Engineer: The target is a nucleotidyltransferase family protein from Alkalicoccobacillus, possibly one domain of it: MMLSLLSKLQNAFDEMNVTWAVGGSLMLQLRGLSTIPNDIDLLVTEEDAPKLIQQLNSIGTPLEMPKKQTVLTSSTFAKYDFDGVGVDVMVNFGVKHEKGTYICLLDHDSISDNPMTSGHAYPLSALEDWYVLYLLMPNRESKVALIEKHFMKEGIRKPHLFERALRQPLPEHVELKIFEMLGLP

The starting minibinder is: MARQIEVKSLKELKKEFLKNKDATIRLRFYYSEKKGAYYAYLYIWSPDGRLDIVIKVRLTEEDLKQ

Predicted structure:
């Protein structure tokens, strides 16, 4: 159900030539990490967000977002229901913390395709970006551990994303983890 | 690939900081249990966002009093 929906969404987005990627738990699952996603999390560039949101408004059911205080930030945040499957759209996704707000930039450096045995590949956001995001979010220790286990086995593919993250203010414990991943004291 | 450089004194580290004042810079302190000493690490980014240079110095007791 979730993957068939994702394929339909991808076909629609490909026709619009938008820059987007799968994030969150579904991205982890598509990379082979042992997790069960509840929703489809979509990242889109600010430039392409209006086209992507217009398409989702026409084919899905927009959900009202209750006003609620959270550490998560987004320039645009939209939520949809597709026959019981939730779809979230985020633009300039970020996390508030004690030293500021970290913004995770989506660009071509941060997107890669997943290899699929069925010949179907989805644009995936980077594990390195989500490692930093999950370290900043409360109650994501299991996701952090899954990603750390993967890095210990497979290594880091995009170390420059960690180097880029360090240019923004981060809590000390997050910086320490990033320096460890880069092999720097 | 960042270059790693060890300098001989905190004074030399400060000179490197001033040479790179327009760059993104991080300063970190680290205690090496193997060497029994504190180090200062200066991380300097290139304009393209990659880490360029890592400069370290072993801190003396006099350095630590400041």
């Amino acid at each position: 159900m979730m993957l068939s929906l994702l394929s339909k969404l991808q076909n629609a987005f490909d026709e619009m030539n938008v820059t987007w990627a799968v994030g969150g738990s579904l991205m982890l699952q598509l990379r082979g990490l042992s997790t069960i996603p509840n929703d489809i999390d979509l990242l889109v560039t600010e430039e392409d967000a209006p086209k992507l949101i217009q398409q989702l408004n026409s084919i899905g059911t927009p959900l009202e977002m209750p006003k609620k205080q959270t550490v998560l930030t987004s320039s645009t945040f939209a939520k949809y229901d597709f026959d019981g499957v939730g779809v979230d759209v985020m633009v300039n996704f970020g996390v508030k913390h004690e030293k500021g707000t970290y913004i995770c930039l989506l660009d071509h450096d941060s997107i890669s395709d997943n290899p699929m045995t069925s010949g179907h590949a989805y644009p995936l956001s980077a594990l390195e970006d989500w490692y930093v995001l999950y370290l900043l979010m409360p109650n994501r220790e299991s996701k952090v551990a899954l990603i750390e286990k993967h890095f210990m086995k497979e290594g880091i593919r995009k170390p420059h994303l960690f180097e880029r993250a360090l240019r923004q203010p981060l809590p000390e414990h997050v910086e320490l983890k990033i320096f460890e991943m880069l092999g720097l004291p | 690939m960042a270059r790693q450089i060890e300098v001989k004194s905190l004074k030399e580290l400060k000179k490197e900081f001033l040479k790179n004042k327009d760059a993104t810079i991080r300063l970190r302190f680290y205690y090496s249990e193997k060497k029994g000493a504190y180090y200062a690490y200066l991380y300097i980014w290139s304009p393209d966002g990659r880490l360029d240079i890592v400069i370290k110095v072993r801190l003396t007791e006099e350095d630590l009093k400041q």

Analyst: All structures and binding changes here are computed predictions, not measurements.

Engineer: What does Arg28His/Arg50His do to the binder?

Analyst: Predicted affinity decreases. Neither the start nor this variant has a reliable pose, so contacts cannot explain why. The start remains the reference, our best design so far.

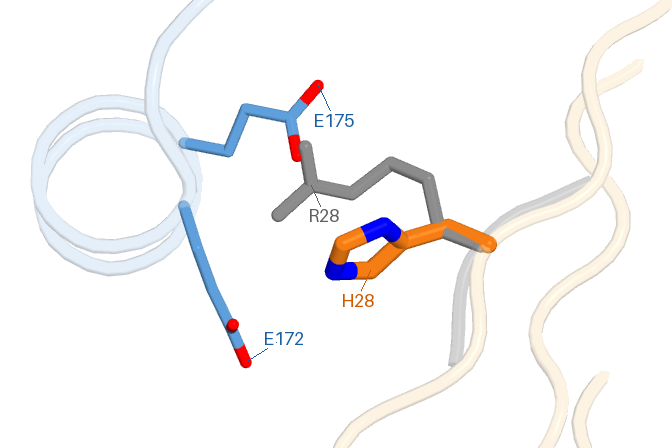
Arg28His near target Glu172 and Glu175, with the old binder overlaid on the new pose; in close-ups, old side chains are gray, new ones orange and target residues blue. Here and below, any dashes link polar atoms that lie close in one sampled model; a bond that most other predictions lack is treated as absent in the text.

Engineer: And Arg28Met/Arg50Gln at the same positions?

Analyst: This pair is also predicted to bind more weakly and is dropped. The binder's placement stays uncertain.

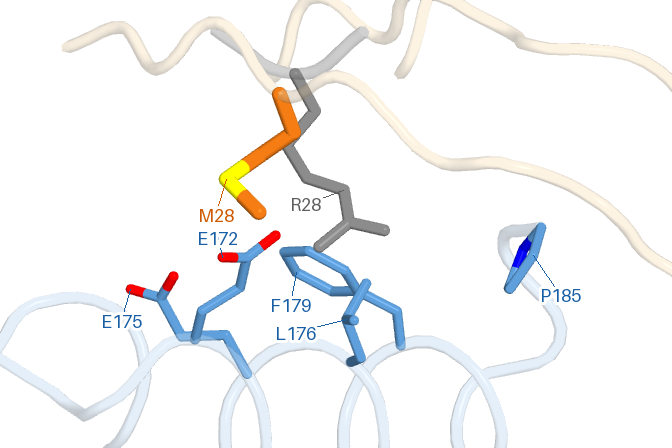
Arg28Met with target Glu172, Glu175, Leu176, Phe179 and Pro185.

Engineer: What about Arg50Lys/Leu51Arg, both in a loop?

Analyst: Predicted affinity falls, again without a trustworthy pose to interpret. The reference stands.

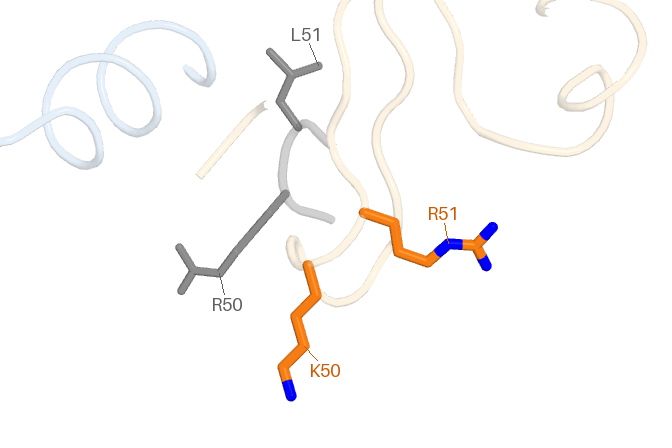
Arg50Lys/Leu51Arg, old binder overlaid on the new pose, with no target residue near enough to draw.

Engineer: How does Arg26Lys, on the second strand, fare?

Analyst: It is predicted to bind more tightly and becomes the reference. A credible pose emerges, with Lys26 forming a salt bridge to target Glu175, lying against target Leu166 and hydrogen bonding to its backbone. Both side chains are positive, so lysine's smaller tip may simply fit better.

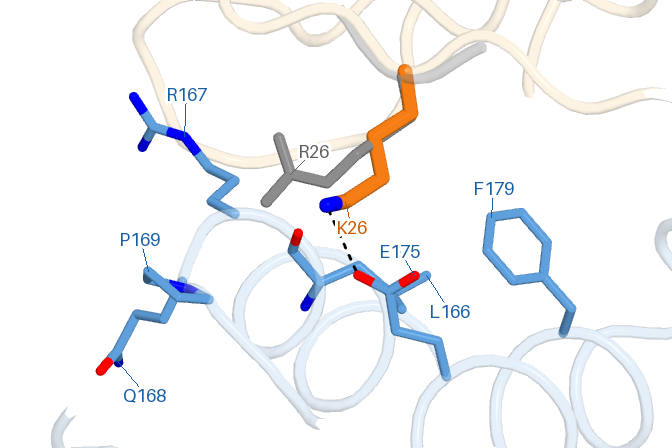
Arg26Lys with target Leu166, Arg167, Gln168, Pro169, Glu175 and Phe179.

Engineer: What follows from adding Tyr30Phe/Leu51Ile?

Analyst: Predicted affinity increases, and both carry forward. Position 30 still rests on target Pro185, while position 51 keeps its packing and backbone hydrogen bond with target Glu163. These unchanged contacts do not explain the gain.

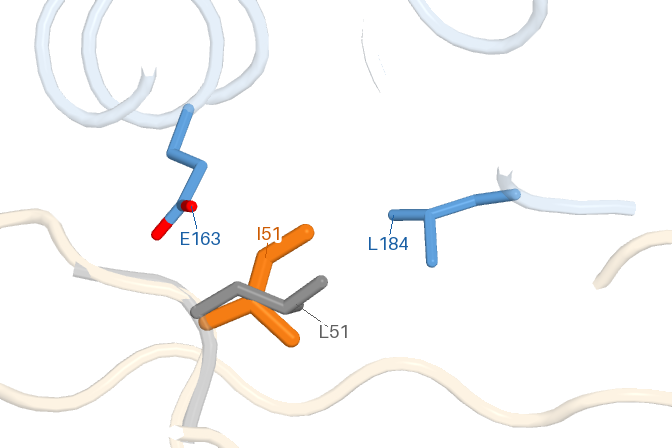
Leu51Ile with target Glu163 and Leu184.

Engineer: And Arg28Val/Asp48Glu?

Analyst: Predicted affinity drops sharply, so we keep the reference. Valine retains arginine's contact with target Phe179 but cannot make its hydrogen bond to the target's Pro185 backbone. Loop residue 48 loses its faint touch on target Arg167, and binder Lys26 loses packing. A new salt bridge from binder Arg50 to target Glu163 apparently cannot compensate.

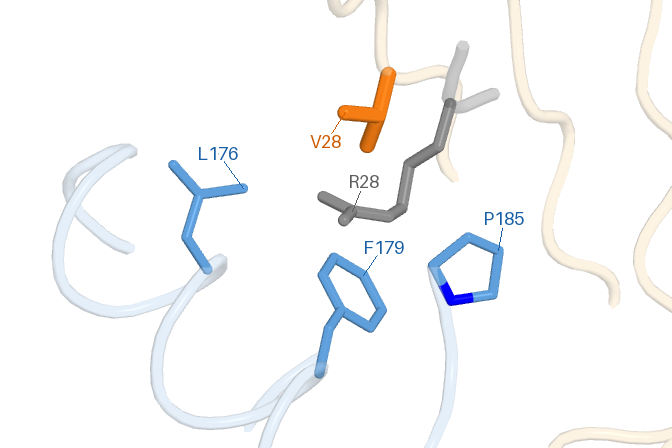
Arg28Val with target Leu176, Phe179 and Pro185.

Engineer: What happens with Lys26Arg/Arg50Lys/Ile51Leu?

Analyst: The variant is predicted to bind far more weakly and is discarded. The pose becomes unreliable, leaving no dependable contact where Lys26 paired with target Glu175. That fits a preference for lysine at 26, though the other replacements may contribute.

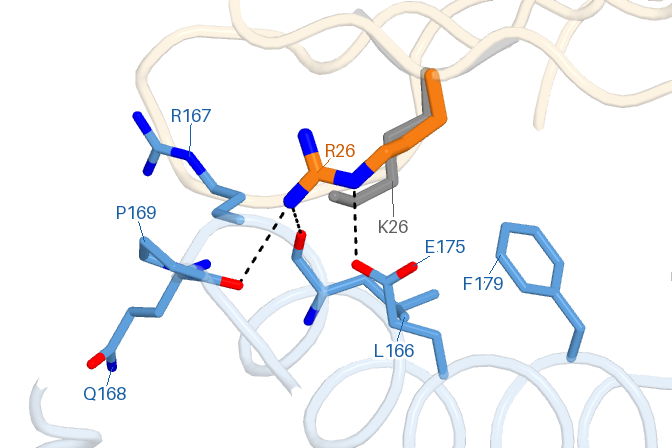
Lys26Arg with target Leu166, Arg167, Gln168, Pro169, Glu175 and Phe179.

Engineer: How about Ala2Met/Gln4Val/Tyr43Leu?

Analyst: Predicted affinity rises, making this the reference. Near the binder's N-terminus, previously unengaged positions reach target Leu184: Met2 packs against it and Val4 grazes it. On the third strand, Leu43 keeps target Phe179 but gives up tyrosine's contacts with Leu184 and the Pro185 backbone. The pose shifts, and binder Arg28 leaves Phe179 for a salt bridge with target Glu175. Nonpolar cover and charge pairing may both help.

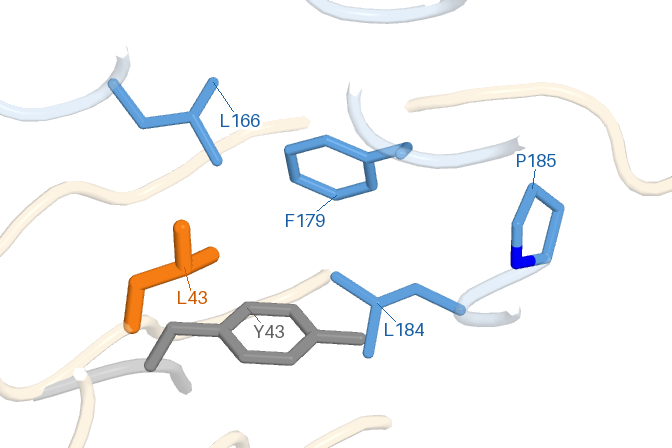
Tyr43Leu with target Leu166, Phe179, Leu184 and Pro185.

Engineer: Back in the loop, what does Arg50Leu/Ile51Phe do?

Analyst: It lowers predicted affinity and is set aside. Arg50 had touched target His160 and paired with target Glu163, which Ile51 also held. Neither new residue makes steady contact, and binder Trp45 loses its hydrogen bond to Glu163, suggesting that this edge loosens.

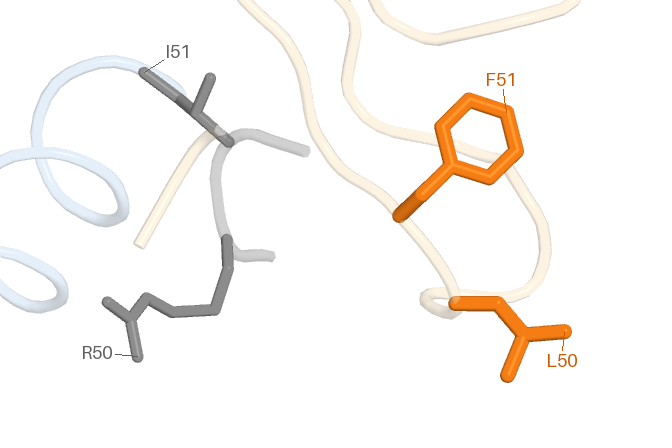
Arg50Leu/Ile51Phe, old binder overlaid on the new pose, with no target residue within drawing range.

Engineer: And Trp45Val/Gly49Tyr/Val54Ile?

Analyst: Predicted affinity decreases greatly, leaving the reference in place. No convincing pose remains. Trp45, on the third strand, had covered target Leu166 and Arg167 and hydrogen bonded to the Glu163 backbone, a reach valine lacks. Tyrosine might also crowd the loop where Gly49 skimmed the target, and Val54 had met target Leu184, so the cause is unresolved.

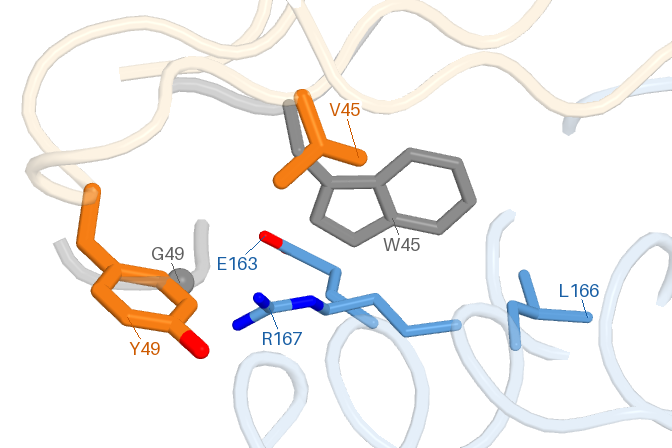
Trp45Val/Gly49Tyr laid onto the earlier pose, with target Glu163, Leu166 and Arg167.

Engineer: What comes of Met2Val/Arg50Leu?

Analyst: Weaker binding is predicted, so neither stays. Val2 keeps target Leu184 and adds Glu163. Leu50 still meets target His160 but cannot form arginine's salt bridge to Glu163. That loss may matter, although binder Phe30 also slips off target Glu172.

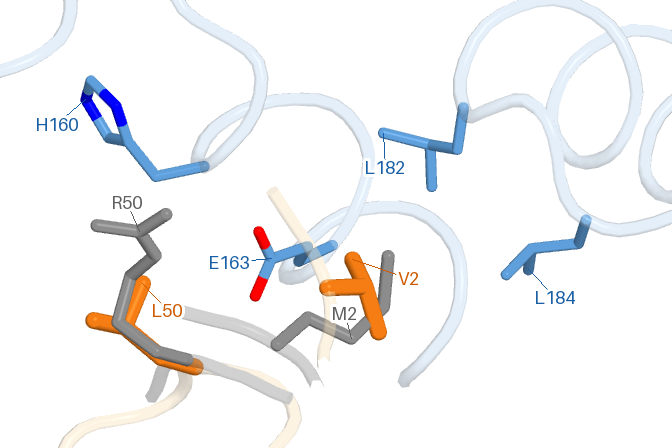
Met2Val/Arg50Leu with target His160, Glu163, Leu182 and Leu184.

Engineer: What about Phe30Thr/Leu43Ile?

Analyst: This variant is predicted to bind much more weakly and is not kept. Phe30 had reached from the second strand across the target helix at Glu172, Glu175, Leu176 and Phe179, whereas small, polar threonine holds nothing steadily. Ile43 still touches Phe179, so the missing ring is the likelier cause.

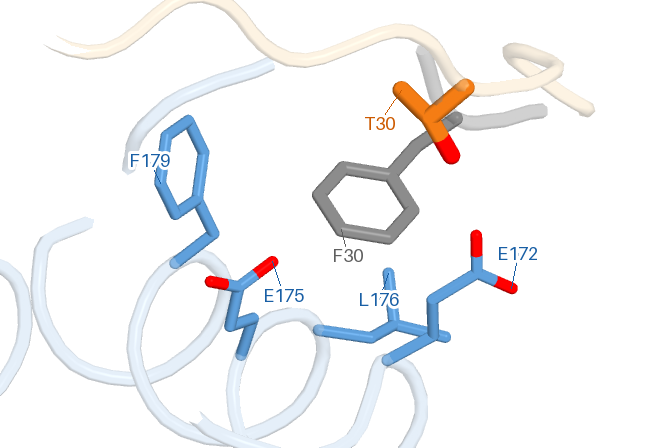
Phe30Thr with target Glu172, Glu175, Leu176 and Phe179.

Engineer: How does Thr24Asp/Tyr41Met compare?

Analyst: Predicted affinity increases, and this becomes the reference. In a loop, Asp24 turns threonine's glancing contact with target Arg167 into a salt bridge. On the third strand, flexible Met41 keeps target Phe179 and Pro185 and adds Leu184. Binder Phe30 trades Glu172 and Glu175 for Pro185. Either replacement could account for the gain.

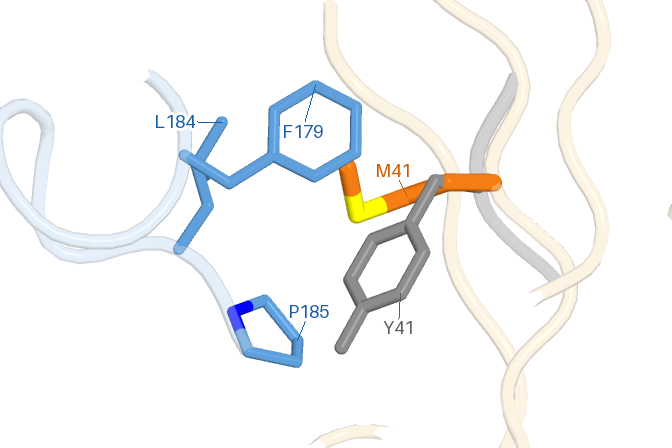
Tyr41Met with target Phe179, Leu184 and Pro185.

Engineer: And Arg28Gln alone?

Analyst: It is predicted to bind more weakly, so arginine stays. Glutamine hydrogen bonds to target Glu175 and touches Phe179, but the salt bridge is gone, and binder Val4 loses target Leu184. In this pose, Glu175 appears to prefer a charged partner.

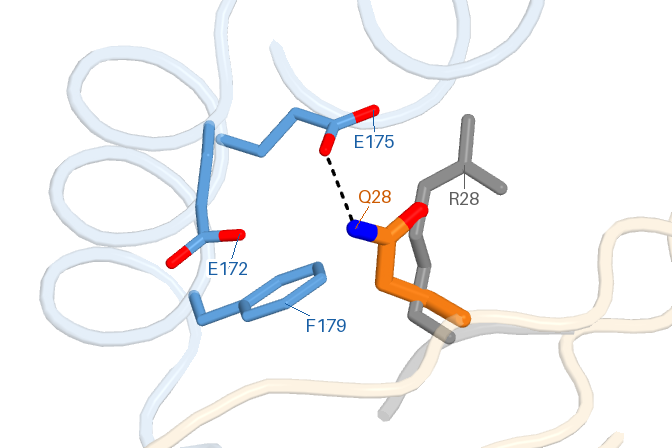
Arg28Gln with target Glu172, Glu175 and Phe179.

Engineer: What does Ser46Ala do?

Analyst: Predicted affinity is essentially unchanged, and the reference stays. Either loop residue only brushes target Arg167. Binder Lys34 loses a hydrogen bond to the target's Leu184 backbone at no evident cost.

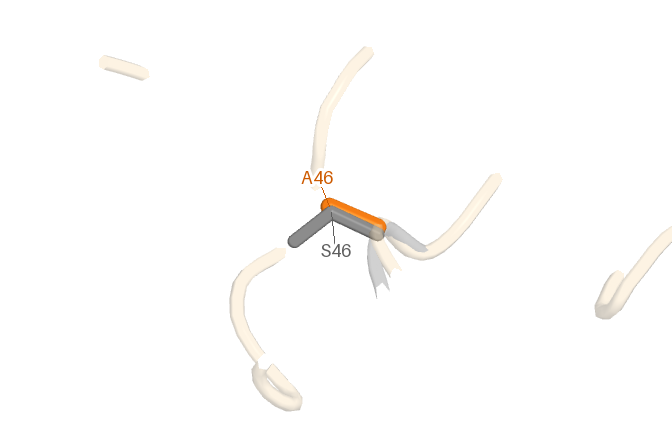
Ser46Ala, with no target residue close enough to show.

Engineer: Which design is best overall?

Analyst: The one from the Thr24Asp/Tyr41Met step, predicted to bind far more tightly than the start, with a confident interface. It carries Ala2Met/Gln4Val/Thr24Asp/Arg26Lys/Tyr30Phe/Tyr41Met/Tyr43Leu/Leu51Ile and reads: MMRVIEVKSLKELKKEFLKNKDADIKLRFFYSEKKGAYYAMLLIWSPDGRIDIVIKVRLTEEDLKQ

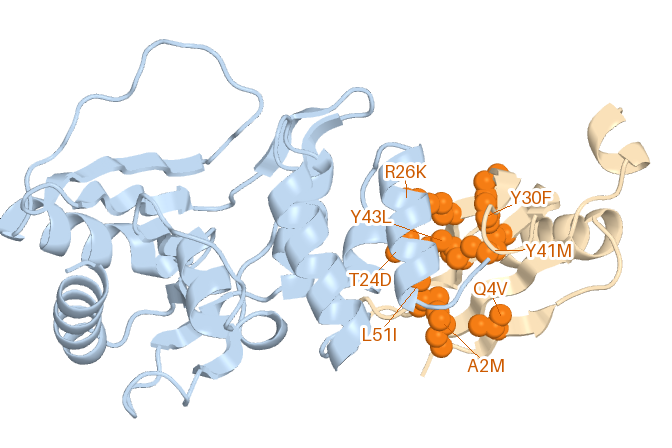
The final complex, target pale blue and binder pale orange, with side chains that differ from the start as orange spheres.

Engineer: So what does this target want from a binder?

Analyst: The predictions favor nonpolar cover over the target's Leu176, Phe179, Leu184 and Pro185, supplied by an aromatic ring at binder position 30 and by Met2, Val4, Met41, Leu43 and Val54. Around that patch they favor complementary charges: binder Lys26 and Arg28 for target Glu175, and binder Asp24 for target Arg167. Along the target's helix from His160 to Arg167, they favor keeping binder Trp45, Arg50 and Ile51.

They argue against arginine at binder position 26, a neutral residue at 28, leucine at 50, and small side chains at 30 or 45. Only Lys26 and Arg28 have their advantage shown by single replacements; the other preferences are inferred from combined changes and modelled contacts.